# Side-chain variants of a minibinder for 6-hydroxypseudooxynicotine dehydrogenase subunit alpha

The surface covered by the binder comprised an arginine-rich helix, a short stretch of strand, the basic loop following it and the edge of another helix. It belonged to the alpha subunit of the 6-hydroxypseudooxynicotine dehydrogenase complex from Actinomycetes, which the 90-residue minibinder met with its first two helices. All structures and binding effects reported here were computed, not measured.

Target sequence: MKAAPFAYVRPATLDDVLAELAGGDGKVLAGGQSLVPVLAMRLGRPGTLVDITAVPALASATVEKDGYRVGAAVRQRAVEHDPAARAVPLIGMAMPFVGHRELRSRGTVCGSLAHADPAAELPAVACCLDARVELAGPAGRRTVPATEFVTGAMSTAAGPEDLVVSVTFPAAAAGEGYGFAEIARRHGDFALAGVVTRVRVGPGGAVTDARLTGFGVSDRPVTRDVTGLFDAGETEHDLRPATAALAEEVVDTGGDTHGSTGYRRRLFGVLAARELSRGLRRARDRRETA

Starting binder sequence: SKEIDKFVEAYVDLFEKLQILILAAMKLGEEKGAEKLKKVYEKFQKLFEKGMKNPKLIVYFDDVLKKAIDIYRKYVLANHPDHIPEFMLN

A model of the two together, with the target as the first chain:
Amino acid sequence: MKAAPFAYVRPATLDDVLAELAGGDGKVLAGGQSLVPVLAMRLGRPGTLVDITAVPALASATVEKDGYRVGAAVRQRAVEHDPAARAVPLIGMAMPFVGHRELRSRGTVCGSLAHADPAAELPAVACCLDARVELAGPAGRRTVPATEFVTGAMSTAAGPEDLVVSVTFPAAAAGEGYGFAEIARRHGDFALAGVVTRVRVGPGGAVTDARLTGFGVSDRPVTRDVTGLFDAGETEHDLRPATAALAEEVVDTGGDTHGSTGYRRRLFGVLAARELSRGLRRARDRRETA
Amino acid sequence: SKEIDKFVEAYVDLFEKLQILILAAMKLGEEKGAEKLKKVYEKFQKLFEKGMKNPKLIVYFDDVLKKAIDIYRKYVLANHPDHIPEFMLN
């Protein structure tokens, strides 16, 4: 028996994309995650593949007033090579770890957010930066903070007729510094423990705000205000007792057949201290060059 | 627990260096070097799992790093002599 037939459409406007999705049986095609072709094969029934690449606003990535806006059709590899992405240092720090090169050529930034894998790097970056996710659907358009967009493992605030239109990452400002690290069993695998940090300093160099997002350690990215951890000091060594305590709270792997949760907690604590200390140093450097 | 903490800190430091070498080899198109470095990385991951039970295994980290550096010199620096990572400079 050959595969069930499907329709293919390539609308030129967002309204026409949404019209095709409104029946609930359309599937977005934009090069998406590598899973989009697999999902189409797994449906087992006729449906419509909705190619969004002809809609100009979905196919562009630009620096705008409120940050670096990445449209739904923009591929991860295109962002990796976009000089404008330098406005968001965390993108360049994370992108080399996002799958293999071939996967980045086919996957989109918005597709990674919509897939919402707990160990994925781009959702964690979005959460740490308080990036804004734009959705379009039957009830109109809305903007959701990344921390509210990811609702669980493979689960988001987007309904079945919603399209993730874009994500906007805040651009780096004077006095902001960032950290990114992950440890995985194999290079290119999803993280066993991963951290994303943002540290802000005032004109005098004192910490005014710090955020940390853990990934690969829970059913979703776990974001915390960590400003107070710097009361312990500024070096990796100074921060370690506080990040060890944070790891006990954040790392929740359930039953652990691959070694103890203790391994992941210790890795997380070390990564967090290192990337907070580095974030602080980088924040002070960015203050001075502004 | 101090021994384990030192082991984990040293592990993360060496792991970062291995990632730097792998990413550089991949960026420069040195696929054979990258593949060999990834194998060192995978073996090093197994050493971490054992080291949580026996932190004295930290004594082998220098050997792991030396092996990775030798691979990088042979398969990457041979064709890209100016791409020396900072941790390999004095």
């Amino acid at each position: 028996m050959k595969a069930a037939p499907f329709a293919y459409v390539r609308p030129a406007t967002l309204d026409d994309v949404l019209a095709e999705l409104a029946g609930g049986d359309g599937k977005v095609l934009a090069g998406g995650q590598s899973l989009v072709p697999v999902l189409a094969m797994r449906l087992g029934r006729p449906g419509t593949l909705v190619d969004i690449t002809a809609v100009p606003a979905l196919a562009s990535a630009t620096v705008e007033k409120d940050g670096y806006r990445v449209g739904a059709a923009v591929r991860q590899r295109a962002v990796e090579h976009d000089p404008a992405a330098r406005a968001v240092p965390l993108i360049g720090m994370a992108m080399p770890f996002v799958g293999h090169r071939e996967l980045r050529s086919r996957g989109t930034v918005c597709g990674s957010l919509a897939h919402a894998d707990p160990a994925a790097e781009l959702p964690a970056v979005a959460c740490c930066l308080d990036a804004r996710v734009e959705l379009a659907g039957p009830a109109g358009r809305r903007t959701v903070p990344a921390t509210e967009f990811v609702t669980g493992a493979m689960s988001t605030a987007a309904g079945p007729e919603d399209l993730v239109v874009s994500v906007t990452f805040p651009a780096a400002a004077a006095g902001e510094g960032y950290g990114f690290a992950e440890i995985a069993r194999r290079h290119g695998d999803f993280a066993l423990a991963g951290v994303v940090t943002r540290v802000r300093v005032g004109p005098g160099g004192a910490v005014t705000d710090a955020r940390l997002t853990g990934f690969g350690v829970s059913d979703r990215p776990v974001t915390r205000d960590v400003t107070g951890l710097f009361d312990a000091g500024e070096t990796e060594h100074d921060l370690r007792p506080a990040t060890a305590a944070l790891a006990e709270e954040v790392v929740d792997t359930g039953g652990d057949t691959h070694g103890s949760t203790g391994y992941r907690r210790r890795l997380f604590g070390v990564l967090a201290a290192r990337e907070l200390s580095r974030g602080l140093r980088r924040a002070r450097d960015r203050r001075e060059t502004a | 627990s101090k021994e384990i903490d030192k082991f984990v800190e040293a592990y993360v430091d060496l792991f970062e260096k291995l990632q730097i070498l792998i990413l550089a080899a991949m960026k420069l198109g040195e696929e054979k070097g990258a593949e060999k470095l990834k194998k060192v990385y995978e073996k090093f991951q197994k050493l971490f799992e054992k080291g949580m039970k026996n932190p004295k295994l930290i004594v082998y980290f220098d050997d792991v790093l030396k092996k990775a550096i030798d691979i990088y010199r042979k398969y990457v620096l041979a064709n890209h002599p100016d791409h020396i990572p900072e941790f390999m400079l004095n």

Each mutant was made from, and compared with, the best design up to that point, termed the incumbent. All mutations were in the binder.

## 1. L23Y

The predicted effect of L23Y on binding was negative. In binder helix 1, Leu23 had rested against target Pro96, Phe97 and His187, whereas tyrosine reached only Pro96. The longer, flatter side chain probably fitted this junction less well than branched leucine. The starting design remained the incumbent.

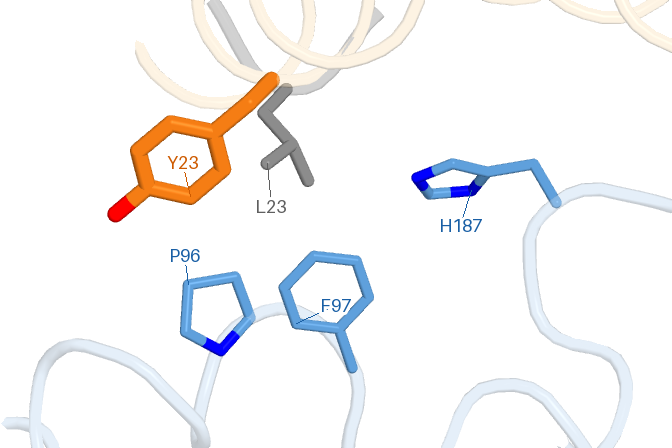
L23Y is shown with the old side chain in gray, the new one in orange and target Pro96, Phe97 and His187 in blue. Only one of the repeated predictions is pictured each time, with dashes for its possible hydrogen bonds; the discussion ignores those that don't recur across predictions.

## 2. Y41R

For modelled binding, Y41R was largely inconsequential, and it was not kept. Tyr41, in binder helix 2, had hydrogen-bonded to the backbone of target Ala184 and lain along Arg185, Arg186 and His187. Arginine retained only the His187 contact.

Elsewhere, binder Tyr11 and Ile22 parted from target Leu267 and His187, respectively, and binder Gln19 lost its hydrogen bond to the target Glu182 backbone. New packing may have compensated: binder Val12 met target Leu271 and Arg274, and binder Gln45 met target Arg186.

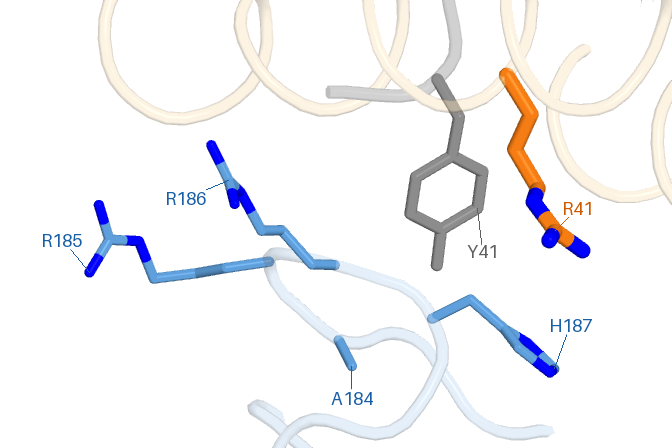
Y41R is shown beside target Ala184, Arg185, Arg186 and His187.

## 3. I4E

I4E appeared to leave predicted affinity about where it was. Ile4, early in binder helix 1, had packed against target Arg266, and glutamate preserved that contact while adding a salt bridge. The cost of stripping water from the charges may have cancelled their attraction. Ile4 was retained.

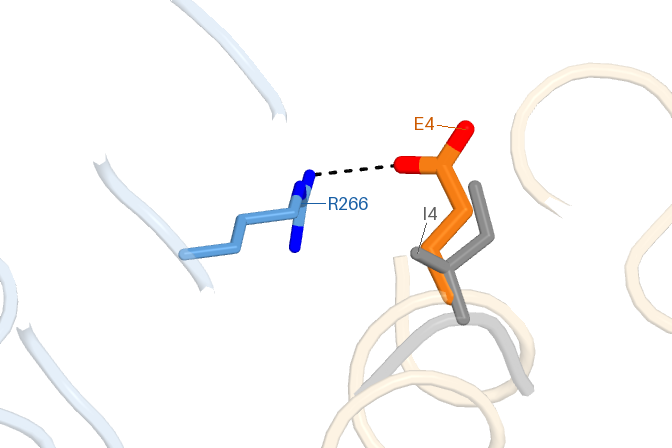
I4E is shown next to target Arg266.

## 4. Q19Y

With Q19Y, computed target engagement fell far below that of the incumbent. Gln19 in binder helix 1 had touched target Phe97 and hydrogen-bonded to the Glu182 backbone. Tyrosine contacted target Phe97 and His187 but lacked that bond.

Target His187 also exchanged its contact with binder Leu23 for one with Lys38, and binder Gln45 lost its hydrogen bond to the target Ala184 backbone. These shifts suggested that the bulky ring disturbed its neighbours as well as removing a polar contact. The mutation was discarded.

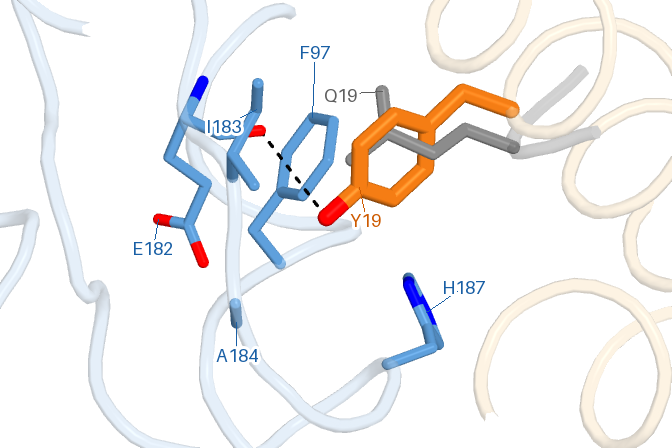
Q19Y is shown among target Phe97, Glu182, Ile183, Ala184 and His187.

## 5. E9Q

As a variant of the incumbent, E9Q was predicted to be a weaker binder and was set aside. Glu9 in binder helix 1 had formed a salt bridge with target Arg240 and leaned on Val270. Glutamine instead hydrogen-bonded to target Glu236. Binder Lys38 again met target His187, and the Gln45 bond to target Ala184 was again absent. Since glutamine is nearly the same size as glutamate, loss of the charge was the likeliest cause.

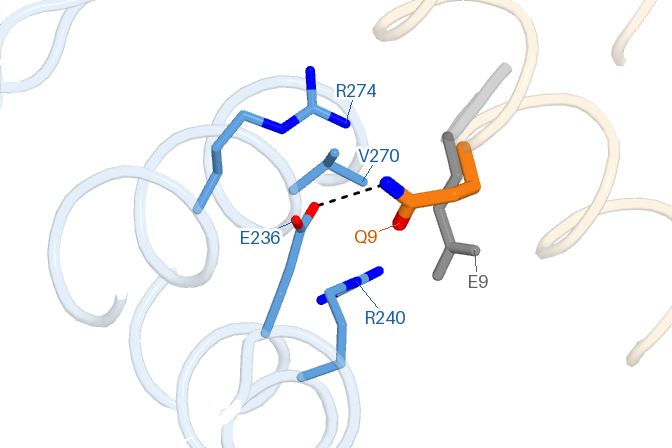
E9Q is shown with target Glu236, Arg240, Val270 and Arg274.

## 6. K38Y

The computed effect of K38Y on binding was unfavorable, so lysine stayed. Lys38 in binder helix 2 had only grazed target His187, and tyrosine packed against it. Binder Gln45 gained a hydrogen bond to the target Arg185 backbone, while binder Glu42 lost its packing against target Arg186. These mixed changes did not clearly explain the decline.

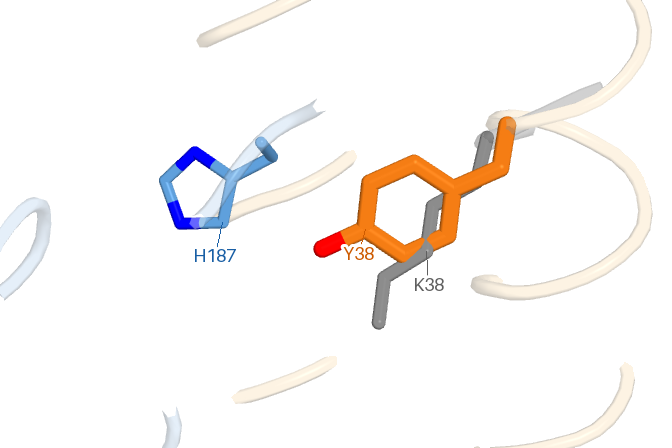
K38Y is shown alongside target His187.

## 7. E16D

For predicted binding, E16D was harmful, and it was dropped. Aspartate preserved the salt bridges that Glu16, in binder helix 1, had made with target Arg274 and Arg278, and it also packed against Arg274. However, binder Gln19 lost its bond to the target Glu182 backbone. Reaching the arginines with a shorter side chain may have strained the local fit, although the same bond had been lost without a net penalty in Y41R.

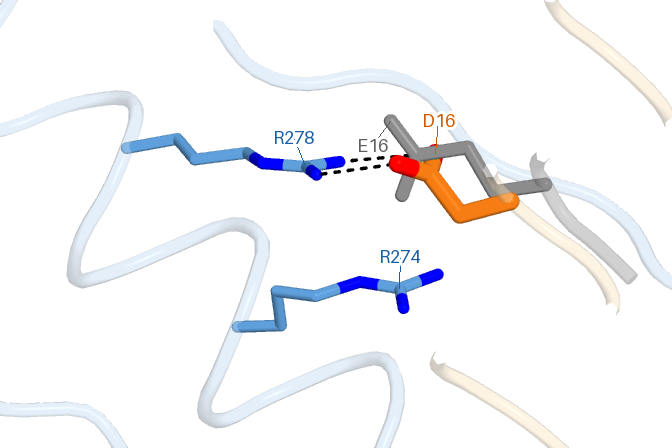
E16D is shown with target Arg274 and Arg278.

## 8. K46Q

K46Q seemed to leave expected affinity essentially unchanged and was not adopted. Neither lysine nor glutamine at this position in binder helix 2 made lasting contact with the target. Neighbouring Gln45 lost its hydrogen bond to the target Ala184 backbone, which suggested that this bond contributed little.

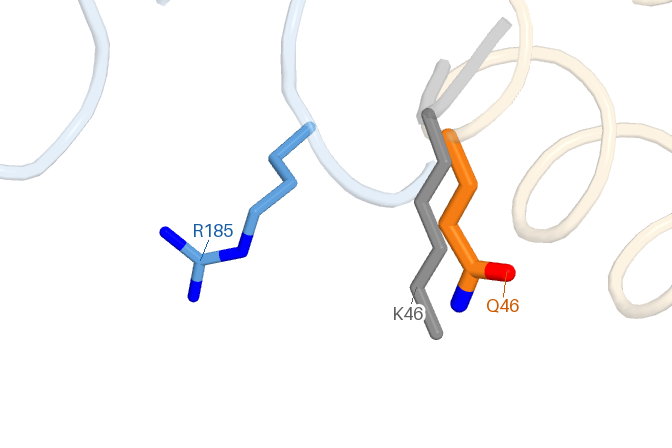
K46Q is shown with target Arg185.

## 9. E49D

Modelled target engagement with E49D was comparable to that of the incumbent. Like Glu49 in binder helix 2, aspartate formed a salt bridge with target Arg185, although binder Val8 lost contact with target Leu267. In this background, the flexible arginine apparently accommodated either length of acid. Glu49 was retained.

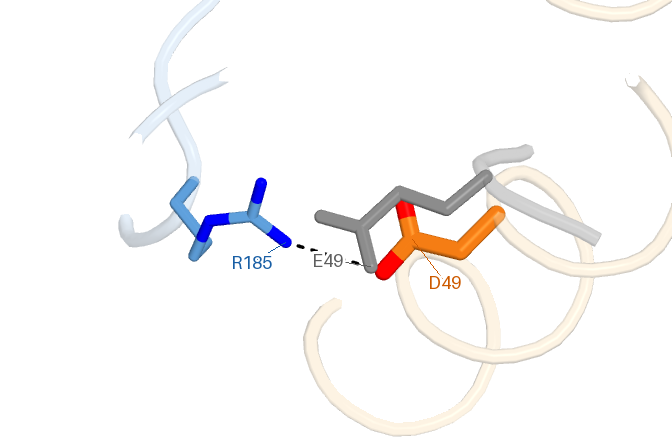
E49D is shown beside target Arg185.

## 10. F15N

The F15N mutant was predicted to be a stronger binder and became the incumbent. Phenylalanine and asparagine at this position in binder helix 1 both contacted target Ile183. Elsewhere, binder Lys38 settled against target His187, and binder Glu16 came near the like-charged target Glu275. A smaller, polar side chain may have sat more easily beside the target strand, but the contacts alone did not account for the gain.

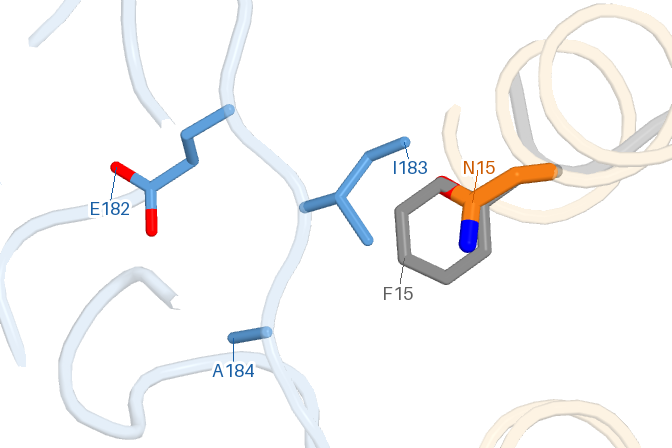
F15N is shown with target Glu182, Ile183 and Ala184.

## 11. M26E

The predicted effect of M26E on binding was neutral relative to the F15N incumbent. Met26 in binder helix 1 had lain against target His187, whereas Glu26 made a backbone-mediated hydrogen bond with target Arg101. The exchange of packing for a polar contact was apparently about even, and methionine was kept.

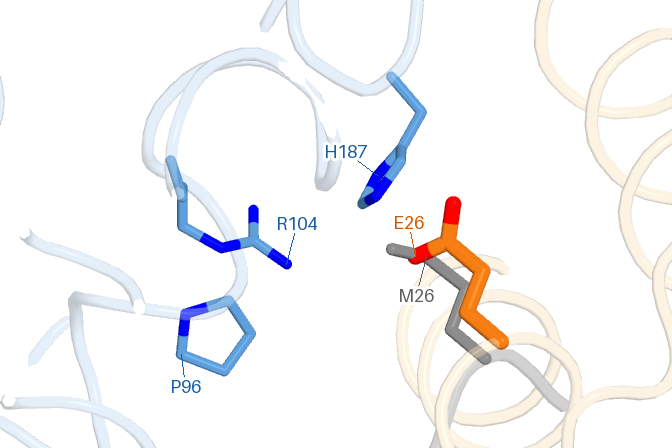
M26E is shown with target Pro96, Arg104 and His187.

## 12. V8R

For computed binding, V8R was severely harmful, and it was rejected. Val8 in binder helix 1 had nestled against target Arg266 and Leu267. The mutant could not be placed reliably on the target, so its contacts were unknown. A long, positive side chain would plausibly crowd this spot and be repelled by target Arg266.

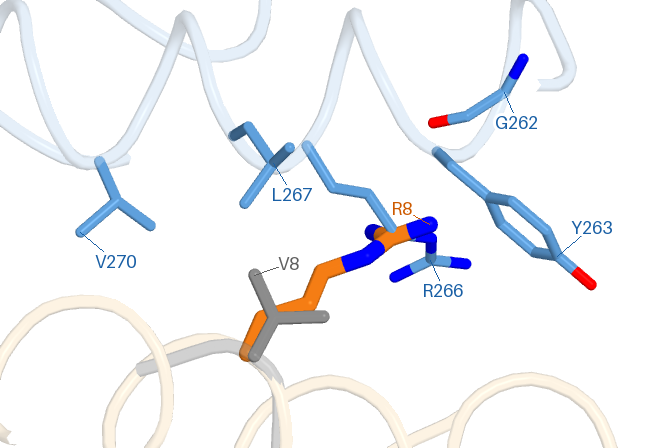
V8R is shown laid onto the earlier design's pose, with target Gly262, Tyr263, Arg266, Leu267 and Val270.

## 13. Q45F

Q45F appeared to raise predicted affinity and was carried forward with F15N. In the incumbent, Gln45 of binder helix 2 had packed only against target Arg185. Phenylalanine maintained that contact and extended to target Leu192 and Tyr263, while binder Glu49 gained packing and a hydrogen bond with Tyr263. The ring probably covered a nonpolar patch that glutamine had left unfilled.

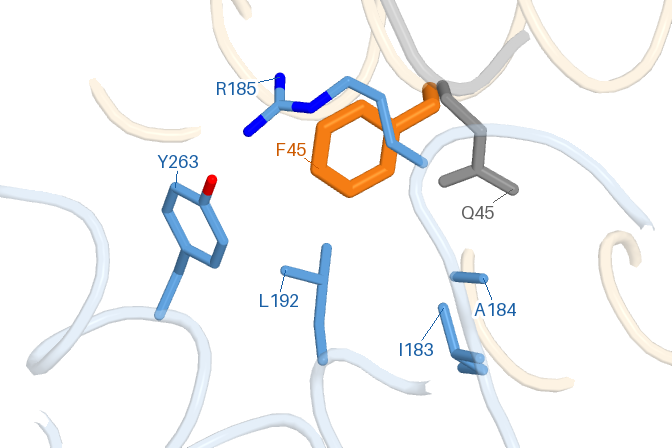
Q45F is shown among target Ile183, Ala184, Arg185, Leu192 and Tyr263.

## 14. R73K

With R73K, expected target engagement was similar to that of the F15N/Q45F incumbent. The position lay in binder helix 3, where neither side chain engaged the target consistently, and the charge was conserved. The interface presumably felt little of the change, which was not kept.

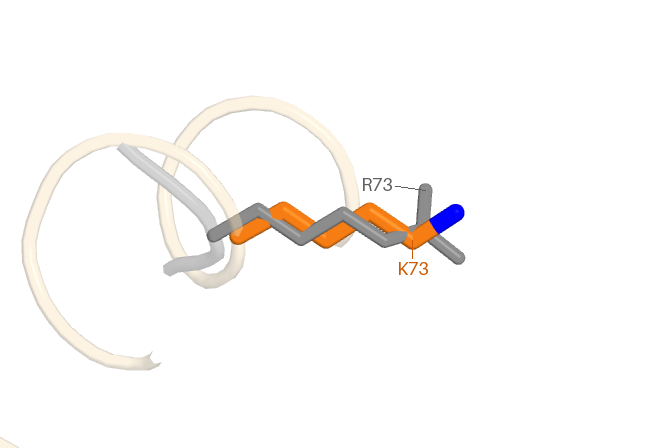
R73K is shown with no target residue near enough to be drawn.

## The best design and what the target favored

The best design overall was F15N/Q45F, which was predicted to bind far better than the start and had a confidently modelled interface.

Final binder sequence: SKEIDKFVEAYVDLNEKLQILILAAMKLGEEKGAEKLKKVYEKFFKLFEKGMKNPKLIVYFDDVLKKAIDIYRKYVLANHPDHIPEFMLN

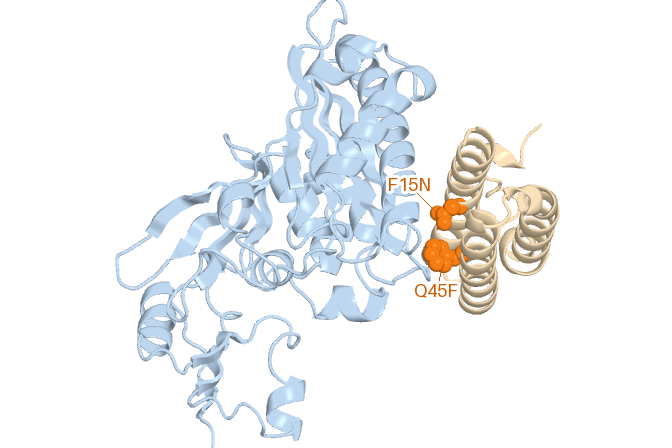
The whole final complex is shown with the target in pale blue, the binder in pale orange and the F15N/Q45F side chains as orange spheres.

The predictions favored acidic side chains opposite the target's arginines: binder Asp5 at Arg266, Glu9 at Arg240, Asp13 at Arg274, Glu16 at Arg274 and Arg278, and Glu49 at Arg185. Charge appeared to matter at position 9 and length at position 16, whereas an extra acid at position 4 brought no clear gain.

Beside these charges, binder Val8, Tyr11, Val12, Phe48 and Met52 covered a largely nonpolar surface formed by target Ile183, Tyr263, Leu267 and Val270, though only Val8 among them was varied. The predictions preferred aromatic phenylalanine at binder position 45, against target Leu192 and Tyr263, but small, polar asparagine at position 15. Near target Phe97, they favored the hydrogen-bonding amide of binder Gln19 and the branched side chain of Leu23. Binder Tyr41 lined the basic loop, although arginine was tolerated there.

The changes to avoid for predicted binding were chiefly arginine at binder position 8 and tyrosine at 19, followed by tyrosine at 23 or 38, a neutral amide at 9 and a shorter acid at 16.